Mutations in a nanobody against a Gemmatimonas Roadblock/LAMTOR2 protein

The nanobody covers a surface of helix, loop and strand on its target, a Roadblock/LAMTOR2 domain-containing protein from Gemmatimonas. All structures and outcomes here are computed, so every statement about binding is a prediction rather than a measurement.

Target sequence: MATIRDLVNTLRRRDGVDAAVVLGRDGLLIDGTASDALDAEGLAAHVPPMALAAVEMGFAAQRGDFGLMVLEYSRGSVIVTSLSSDAFLLVLLQPEANLATLLYELRRHRAQLSALV

Starting nanobody: QVKLEESGGGSVQAGGSLRLSCAASGHISRLTVVGWFRQVPGKEREGVARIIVTSGTTWYADSVRDRFTISQDNAKNTVYLQMNSLKLEDTAIYYCTLKDVYAGSEVSNYKVWGQGTQVTVSS

The predicted pose of the binder on its target:
């Protein structure tokens, strides 16, 4: 992967990924795509408040820095991960998507992902 | 640009108390963590206490938990470190600093530092 666009495209090609969005700390879309029924900019805007809550939990629980969260819903999952102090990645998954494999890939490639932003 | 100025340091006998102040000049965003670090000459800076500016959520190093309290007064743009039951090993230069809330806790992520205030604890 050489660009943020390449990351988004790679994620969107995975089975069951119906959104892949990179956004700044202000909630504004940097790059991303989502299925026709979804609003990528609207999705991005929700991320910073969620990330702040995760940072707060890390403080209160003395668990250190926020890296990644997975939210499981009745109709799929959402992954939010930090790319840097300035950017986040949001991935939306259908219920049949292989969550475990994606998490492994994201963790394995964290340094390369951080370099994109 | 934000500038930070520490005050309130000094000499105190073991078991005593001091209150450090960190006054900020300029705007501190709601998405800021303010922290206190301390440094003994020849050693690396160590984190002491942190506060998330708007929520007031705090973190303390194990060595100071239950003895030190970090707090803020947003009207005065000031963060405080109340140090109680001081020990000889608390002797150090204390620095106030800040980072973005989303940045990790490594020293390199703290970009603005005060000049420091000396705390000396004697027996």
């Amino acid at each position: 992967m050489a660009t943020i666009r390449d990351l988004v495209n790679t994620l969107r090609r995975r089975d069951g990924v119906d959104a892949a969005v990179v956004l700044g700390r202000d909630g504004l879309l940097i790059d991303g795509t989502a299925s026709d029924a979804l609003d990528a900019e609207g999705l991005a805007a929700h991320v910073p408040p969620m990330a702040l809550a995760a940072v707060e939990m890390g403080f209160a629980a003395q668990r250190g820095d926020f890296g990644l969260m997975v939210l499981e819903y009745s109709r799929g999952s959402v992954i939010v991960t930090s790319l840097s102090s300035d950017a986040f990645l949001l991935v939306l998954l259908q219920p049949e998507a292989n969550l475990a494999t994606l998490l492994y890939e994201l963790r394995r490639h964290r340094a390369q992902l951080s370099a994109l932003v | 640009q934000v500038k930070l100025e520490e005050s309130g340091g000094g000499s105190v006998q073991a078991g005593g108390s001091l209150r450090l102040s960190c006054a900020a000049s300029g705007h501190i965003s709601r998405l800021t963590v303010v922290g206190w670090f301390r440094q003994v000459p020849g050693k690396e800076r160590e984190g002491v206490a942190r506060i998330i500016v708007t929520s007031g959520t705090t973190w303390y190093a194990d060595s100071v938990r239950d003895r030190f309290t970090i707090s803020q007064d947003n009207a005065k743009n000031t963060v405080y470190l109340q140090m109680n039951s001081l020990k000889l090993e608390d002797t150090a230069i204390y620095y106030c600093t800040l980072k973005d809330v989303y940045a990790g806790s490594e020293v390199s992520n703290y970009k603005v530092w005060g000049q420091g205030t000396q705390v000396t604890v004697s027996s």

Numbering is sequential along each chain and follows no antibody scheme. The target's helical surface presents Pro48, Ala51, Leu52, Val55, Glu56 and Phe59. Loops contribute Arg25, Gln62, Gly64, Asp65 and Ser85, and a strand contributes Phe88. Each trial mutates the running best, which is initially the starting nanobody.

In trial 1, V33P/I52V/S55T reads as a large loss in predicted affinity. In the starting binder, Val33 of CDR1 rests on target Phe59. In CDR2, Ile52 lies against target Glu56 and Phe59, and Ser55 hydrogen-bonds to Glu56. The variant cannot be placed reliably on the target, and the loss cannot be assigned to any one mutation.

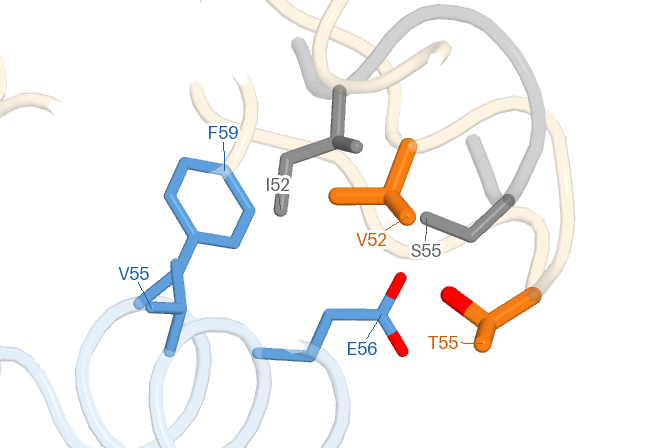
I52V and S55T near target Val55, Glu56 and Phe59, with old side chains in gray, new ones in orange and target residues in blue. These views use one predicted model apiece and draw its polar contacts as dashes; the text counts only contacts that most of the models share.

If the binder undergoes I52P in trial 2, its complex is predicted to form far less readily. No dependable binding geometry emerges. Proline has less reach than isoleucine and constrains the backbone, so it may both withdraw contact from target Glu56 and Phe59 and distort CDR2.

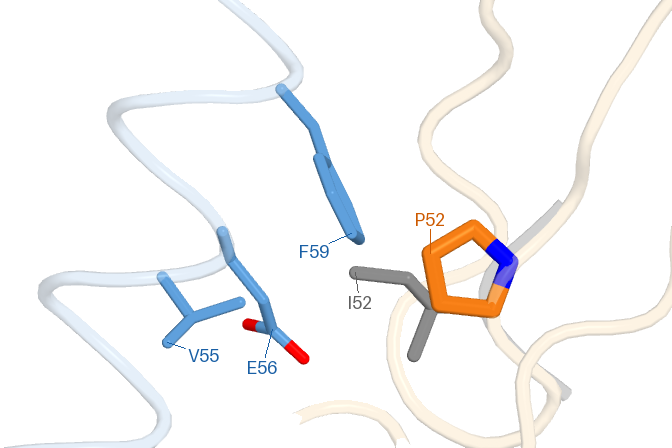
I52P beside target Val55, Glu56 and Phe59.

Y102W, in trial 3, is expected to weaken the complex. The binder's Tyr102, in CDR3, contacts target Arg25, Ala51, Leu52, Ser85 and Phe88 and hydrogen-bonds to the backbone of Pro48. The variant's placement is uncertain. Tryptophan is still aromatic, but it is bulkier and lacks the hydroxyl, which may make it a poor fit.

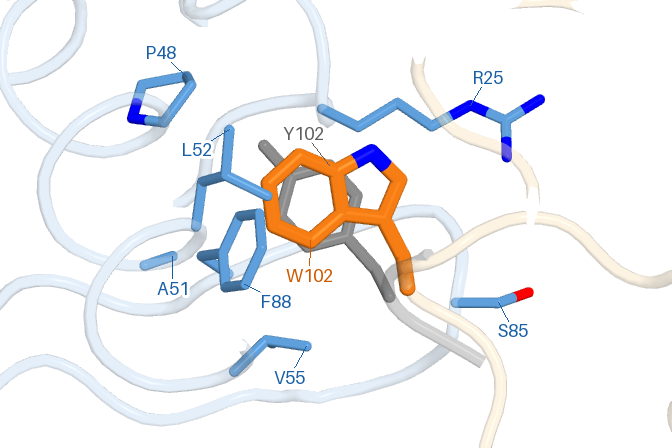
Y102W among target Arg25, Pro48, Ala51, Leu52, Val55, Ser85 and Phe88.

The D100S/Y102N/S105V variant of trial 4, set against the running best, is a much weaker binder in the model. Besides replacing the tyrosine, it removes the charge that pairs binder Asp100 with target Arg25 and the hydroxyl with which binder Ser105 hydrogen-bonds to target Asp65. No reliable complex is obtained, and the effects of these CDR3 mutations cannot be separated.

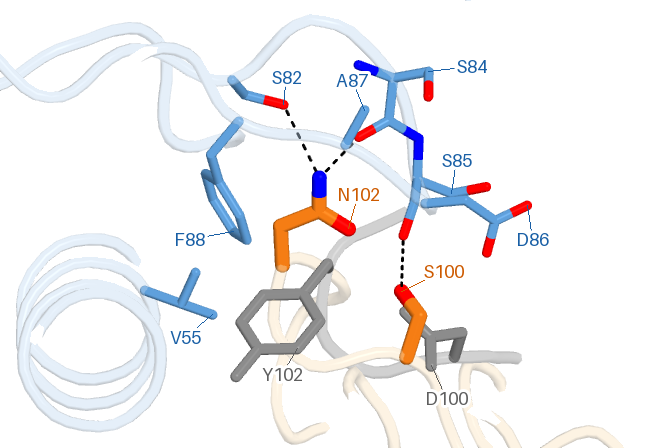
Y102N and D100S with target Val55, Ser85, Asp86 and Phe88.

For Y102D in trial 5, the prediction is a large loss in affinity, and the binder's position is unresolved. Aspartate probably cannot fill the space the tyrosine ring occupies, and it would bring a charge toward the nonpolar Ala51, Leu52 and Phe88 of the target. Target Arg25 nearby apparently does not compensate.

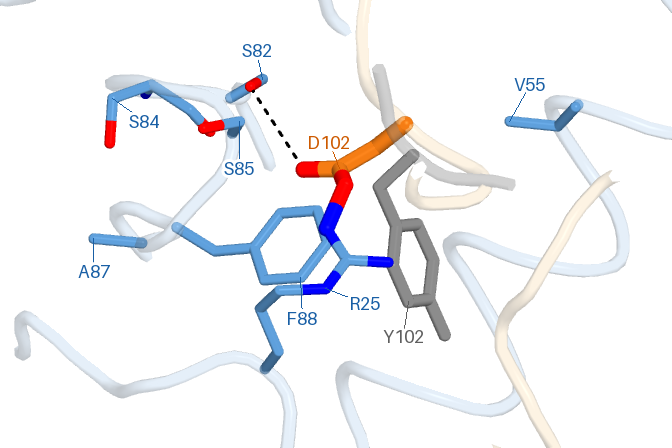
Y102D near target Arg25, Val55, Ser85 and Phe88.

With D100N in trial 6, the complex is predicted to form more readily. Binder Asp100 gives up its salt bridge to target Arg25, while Asn100 lies against that arginine and hydrogen-bonds to the backbone of target Ser85. Binder Tyr102 also gains contact with target Pro48. Unlike a carboxylate, an amide can donate a hydrogen bond, which may explain the gain. D100N is carried forward.

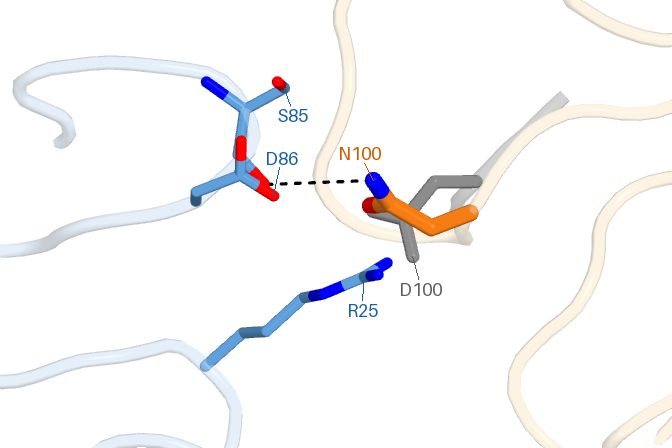
D100N beside target Arg25, Ser85 and Asp86.

In trial 7, T58A/W59Q/G104N is expected to strengthen the complex. In CDR2, Thr58 only grazes target Phe59, whereas Ala58 makes a backbone hydrogen bond to target Gln62. Binder Gln59 keeps the tryptophan's contact with target Phe59, and also meets Gln62 and hydrogen-bonds to the backbone of Gly64. In CDR3, Asn104 rests on target Asp65, which the glycine hardly reaches.

Elsewhere, binder Arg50 gains a salt bridge to target Asp65, and at target Gln62 a backbone hydrogen bond from binder Tyr60 appears as the bond from binder Arg65 is lost. A better polar fit along this target loop plausibly explains the result, though no single mutation can be credited. All three are carried forward.

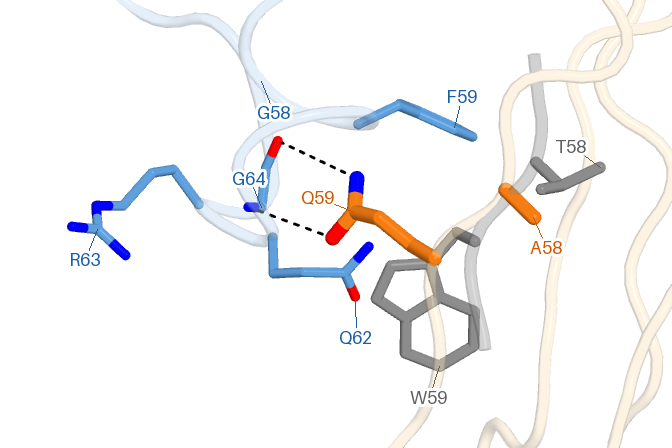
W59Q and T58A along target Gly58, Phe59, Gln62, Arg63 and Gly64.

The Q59L variant of trial 8 is predicted to bind about as well as the running best. Binder Leu59 contacts target Phe59, Gln62 and Gly64 but cannot make the glutamine's hydrogen bond. That bond may be worth little, or nonpolar contact may offset its loss. The glutamine stays.

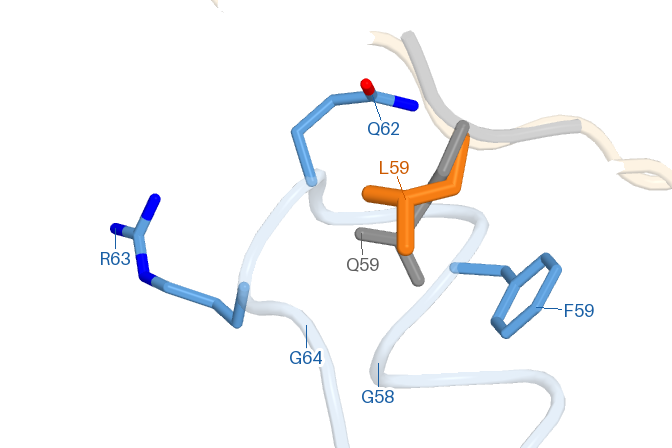
Q59L beside target Gly58, Phe59, Gln62, Arg63 and Gly64.

In trial 9, I52T/N100R/Y102S points to a large loss in predicted affinity. The model finds no trustworthy arrangement. The mutations put a smaller, polar residue beside target Phe59, place a positive charge near target Arg25 and remove the binder's tyrosine ring. Any of these could contribute.

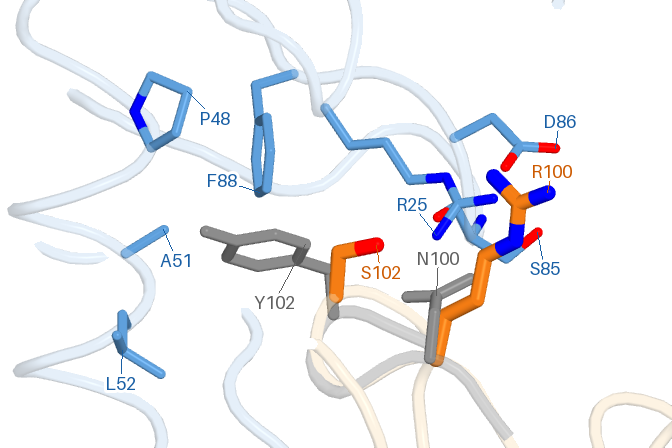
Y102S and N100R, overlaid on the earlier design's pose, with target Arg25, Pro48, Ala51, Leu52, Ser85, Asp86 and Phe88.

If the binder undergoes Q59I in trial 10, its complex is predicted to form about as readily. Binder Ile59 retains contact with target Phe59 and Gln62 without the hydrogen bond to Gly64. Together with the leucine result, this suggests that the bond is dispensable. The running best is unchanged.

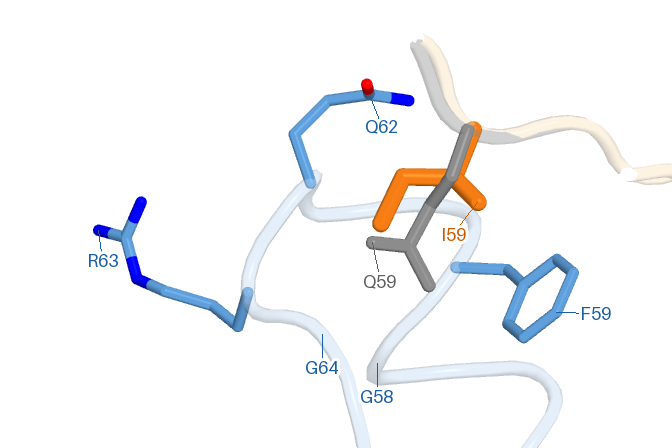
Q59I beside target Gly58, Phe59, Gln62, Arg63 and Gly64.

I52V alone, in trial 11, is expected to weaken the complex. Binder Val52 touches the same target residues as isoleucine, Glu56 and Phe59, so the contacts do not themselves explain the loss. Being one carbon smaller, valine may fill the space less snugly.

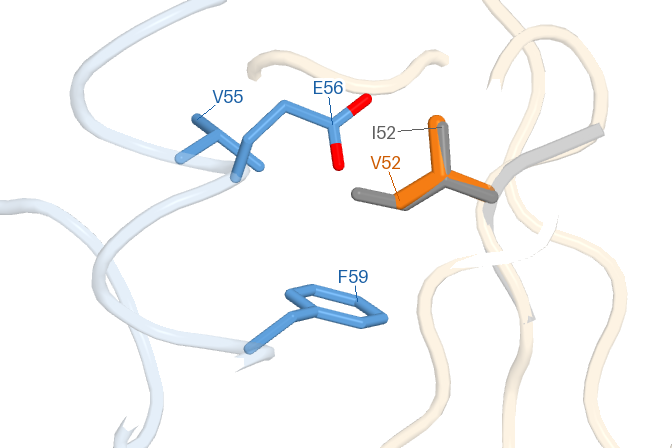
I52V beside target Val55, Glu56 and Phe59.

The Y102P variant of trial 12 is a far weaker predicted binder than the running best, and its docking is uncertain. Proline offers neither the aromatic surface that meets target Leu52 and Phe88 nor a donor for the Pro48 backbone. It may also bend CDR3.

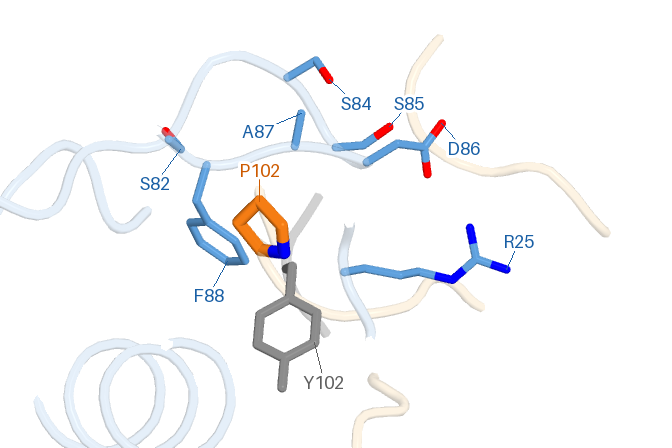
Y102P near target Arg25, Ser85, Asp86 and Phe88.

For N100D in trial 13, the prediction is a loss in affinity. The salt bridge to target Arg25 returns, but the hydrogen bond to the target's Ser85 backbone disappears, as does the contact between binder Tyr102 and target Pro48. This mirrors trial 6 and suggests that the neutral amide suits the site better than the charge pair does.

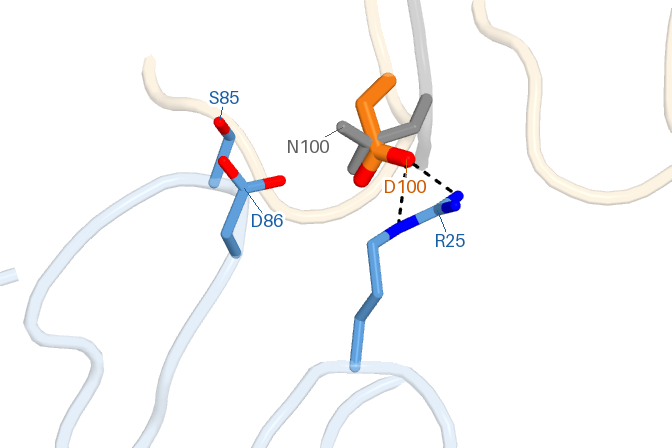
N100D beside target Arg25, Ser85 and Asp86.

With Q59M/Y102V/N109Q in trial 14, the complex is predicted to form much less readily. Of the tyrosine's contacts, binder Val102 retains only target Phe88, and binder Asn100 loses its bond to target Ser85. Binder Met59 meets target Phe59, Gln62 and Gly64 without a hydrogen bond. In CDR3, Gln109 bonds to target Ser85, which Asn109 only brushes, and binder Ile52 gains contact with target Val55. Given the earlier single mutations, losing the tyrosine is the likeliest cause, although this trial does not isolate it.

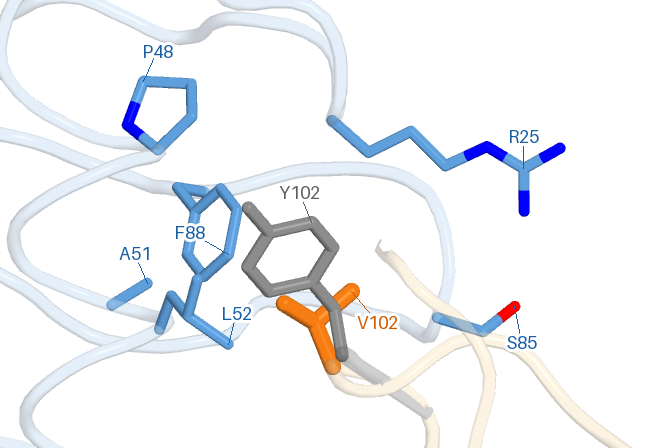
Y102V among target Arg25, Pro48, Ala51, Leu52, Ser85 and Phe88.

In trial 15, T57R/Y102W/A103Q is expected to weaken the complex greatly. In the running best, Thr57 of CDR2 hydrogen-bonds to target Glu56 and touches Phe59 and Ala60, while Ala103 of CDR3 rests on target Ser85. All three replacements are bulkier and may crowd the interface, but the variant's structure is too uncertain to confirm this.

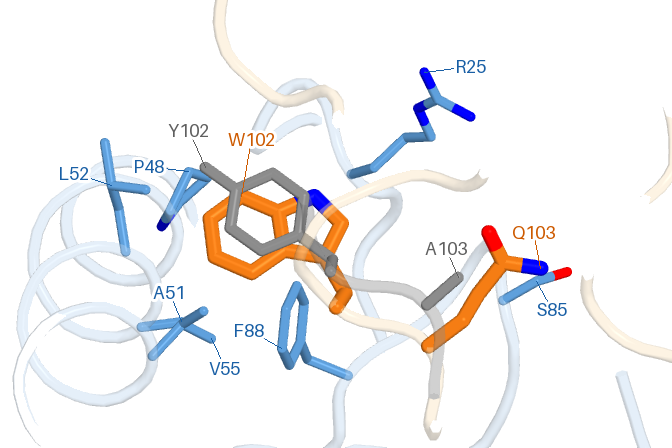
Y102W and A103Q with target Arg25, Pro48, Ala51, Leu52, Val55, Ser85 and Phe88.

The V101L variant of trial 16, set against the running best, is a weaker binder in the model. In CDR3, leucine keeps the valine's contacts with target Leu52 and Val55. However, binder Leu31 loses contact with target Leu52, and binder Gln59 and Asn100 lose their hydrogen bonds to the target backbone. The longer side chain may shift the binder's seating.

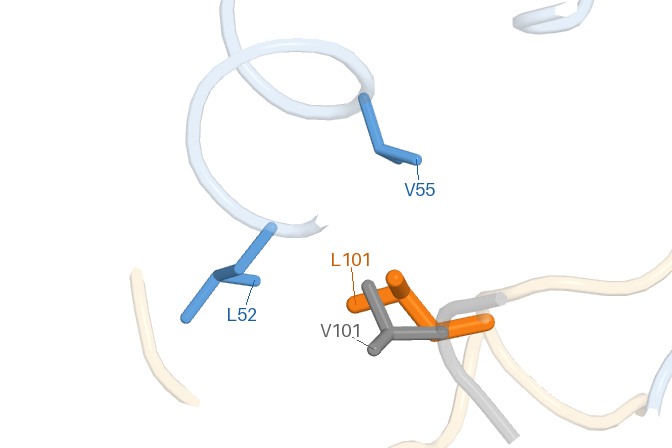
V101L against target Leu52 and Val55.

In trial 17, T54R reads as a gain in predicted affinity. Thr54 of CDR2 has no persistent contact with the target, whereas Arg54 reaches target Leu52, probably using the nonpolar stretch of its long side chain. Its charge might also suit target Glu56, but no salt bridge is seen. T54R is carried forward.

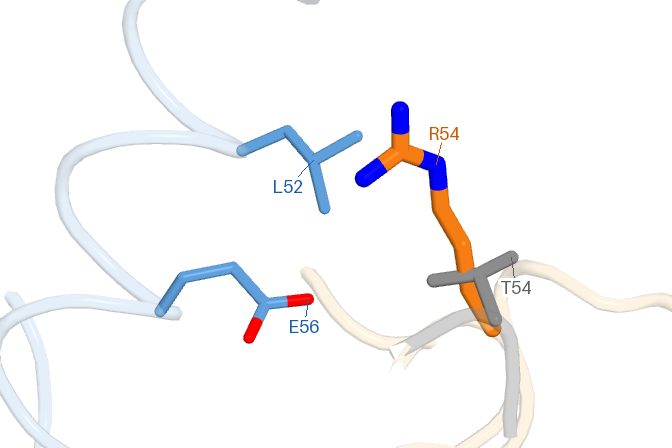
T54R near target Leu52 and Glu56.

The best design overall carries T54R/T58A/W59Q/D100N/G104N. It is predicted to bind far better than the starting nanobody, and its interface is modeled with confidence.

Final nanobody: QVKLEESGGGSVQAGGSLRLSCAASGHISRLTVVGWFRQVPGKEREGVARIIVRSGTAQYADSVRDRFTISQDNAKNTVYLQMNSLKLEDTAIYYCTLKNVYANSEVSNYKVWGQGTQVTVSS

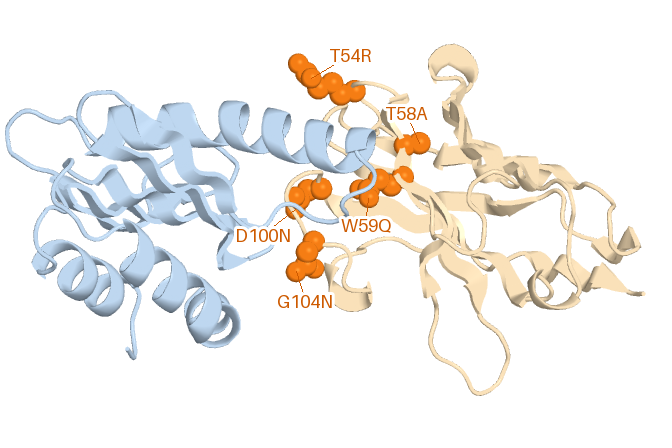
The final complex, with the target in pale blue, the binder in pale orange and side chains that differ from the start as orange spheres.

On this target, the predictions favor close-fitting side chains along the helical surface and polar contacts at the adjoining loops. Binder position 102 does best with tyrosine, which spans target Arg25, Ala51, Leu52 and Phe88 and bonds to the Pro48 backbone. Isoleucine is preferred at binder position 52, against target Glu56 and Phe59. Around target Leu52, the models favor a compact valine at binder position 101 and a long arginine at 54. Binder position 100 prefers asparagine to aspartate, even beside target Arg25.

Binder position 59 accepts glutamine, leucine or isoleucine about equally. The favored design also bonds to target Glu56 through Ser55 and Thr57, to Gln62 through the backbone of Ala58 and Tyr60, and to Asp65 through Arg50 and Ser105, though none of these is tested alone. The predictions argue against replacing the binder's Tyr102, shortening Ile52, introducing proline at either position, enlarging Val101 to leucine, or restoring the negative charge at position 100.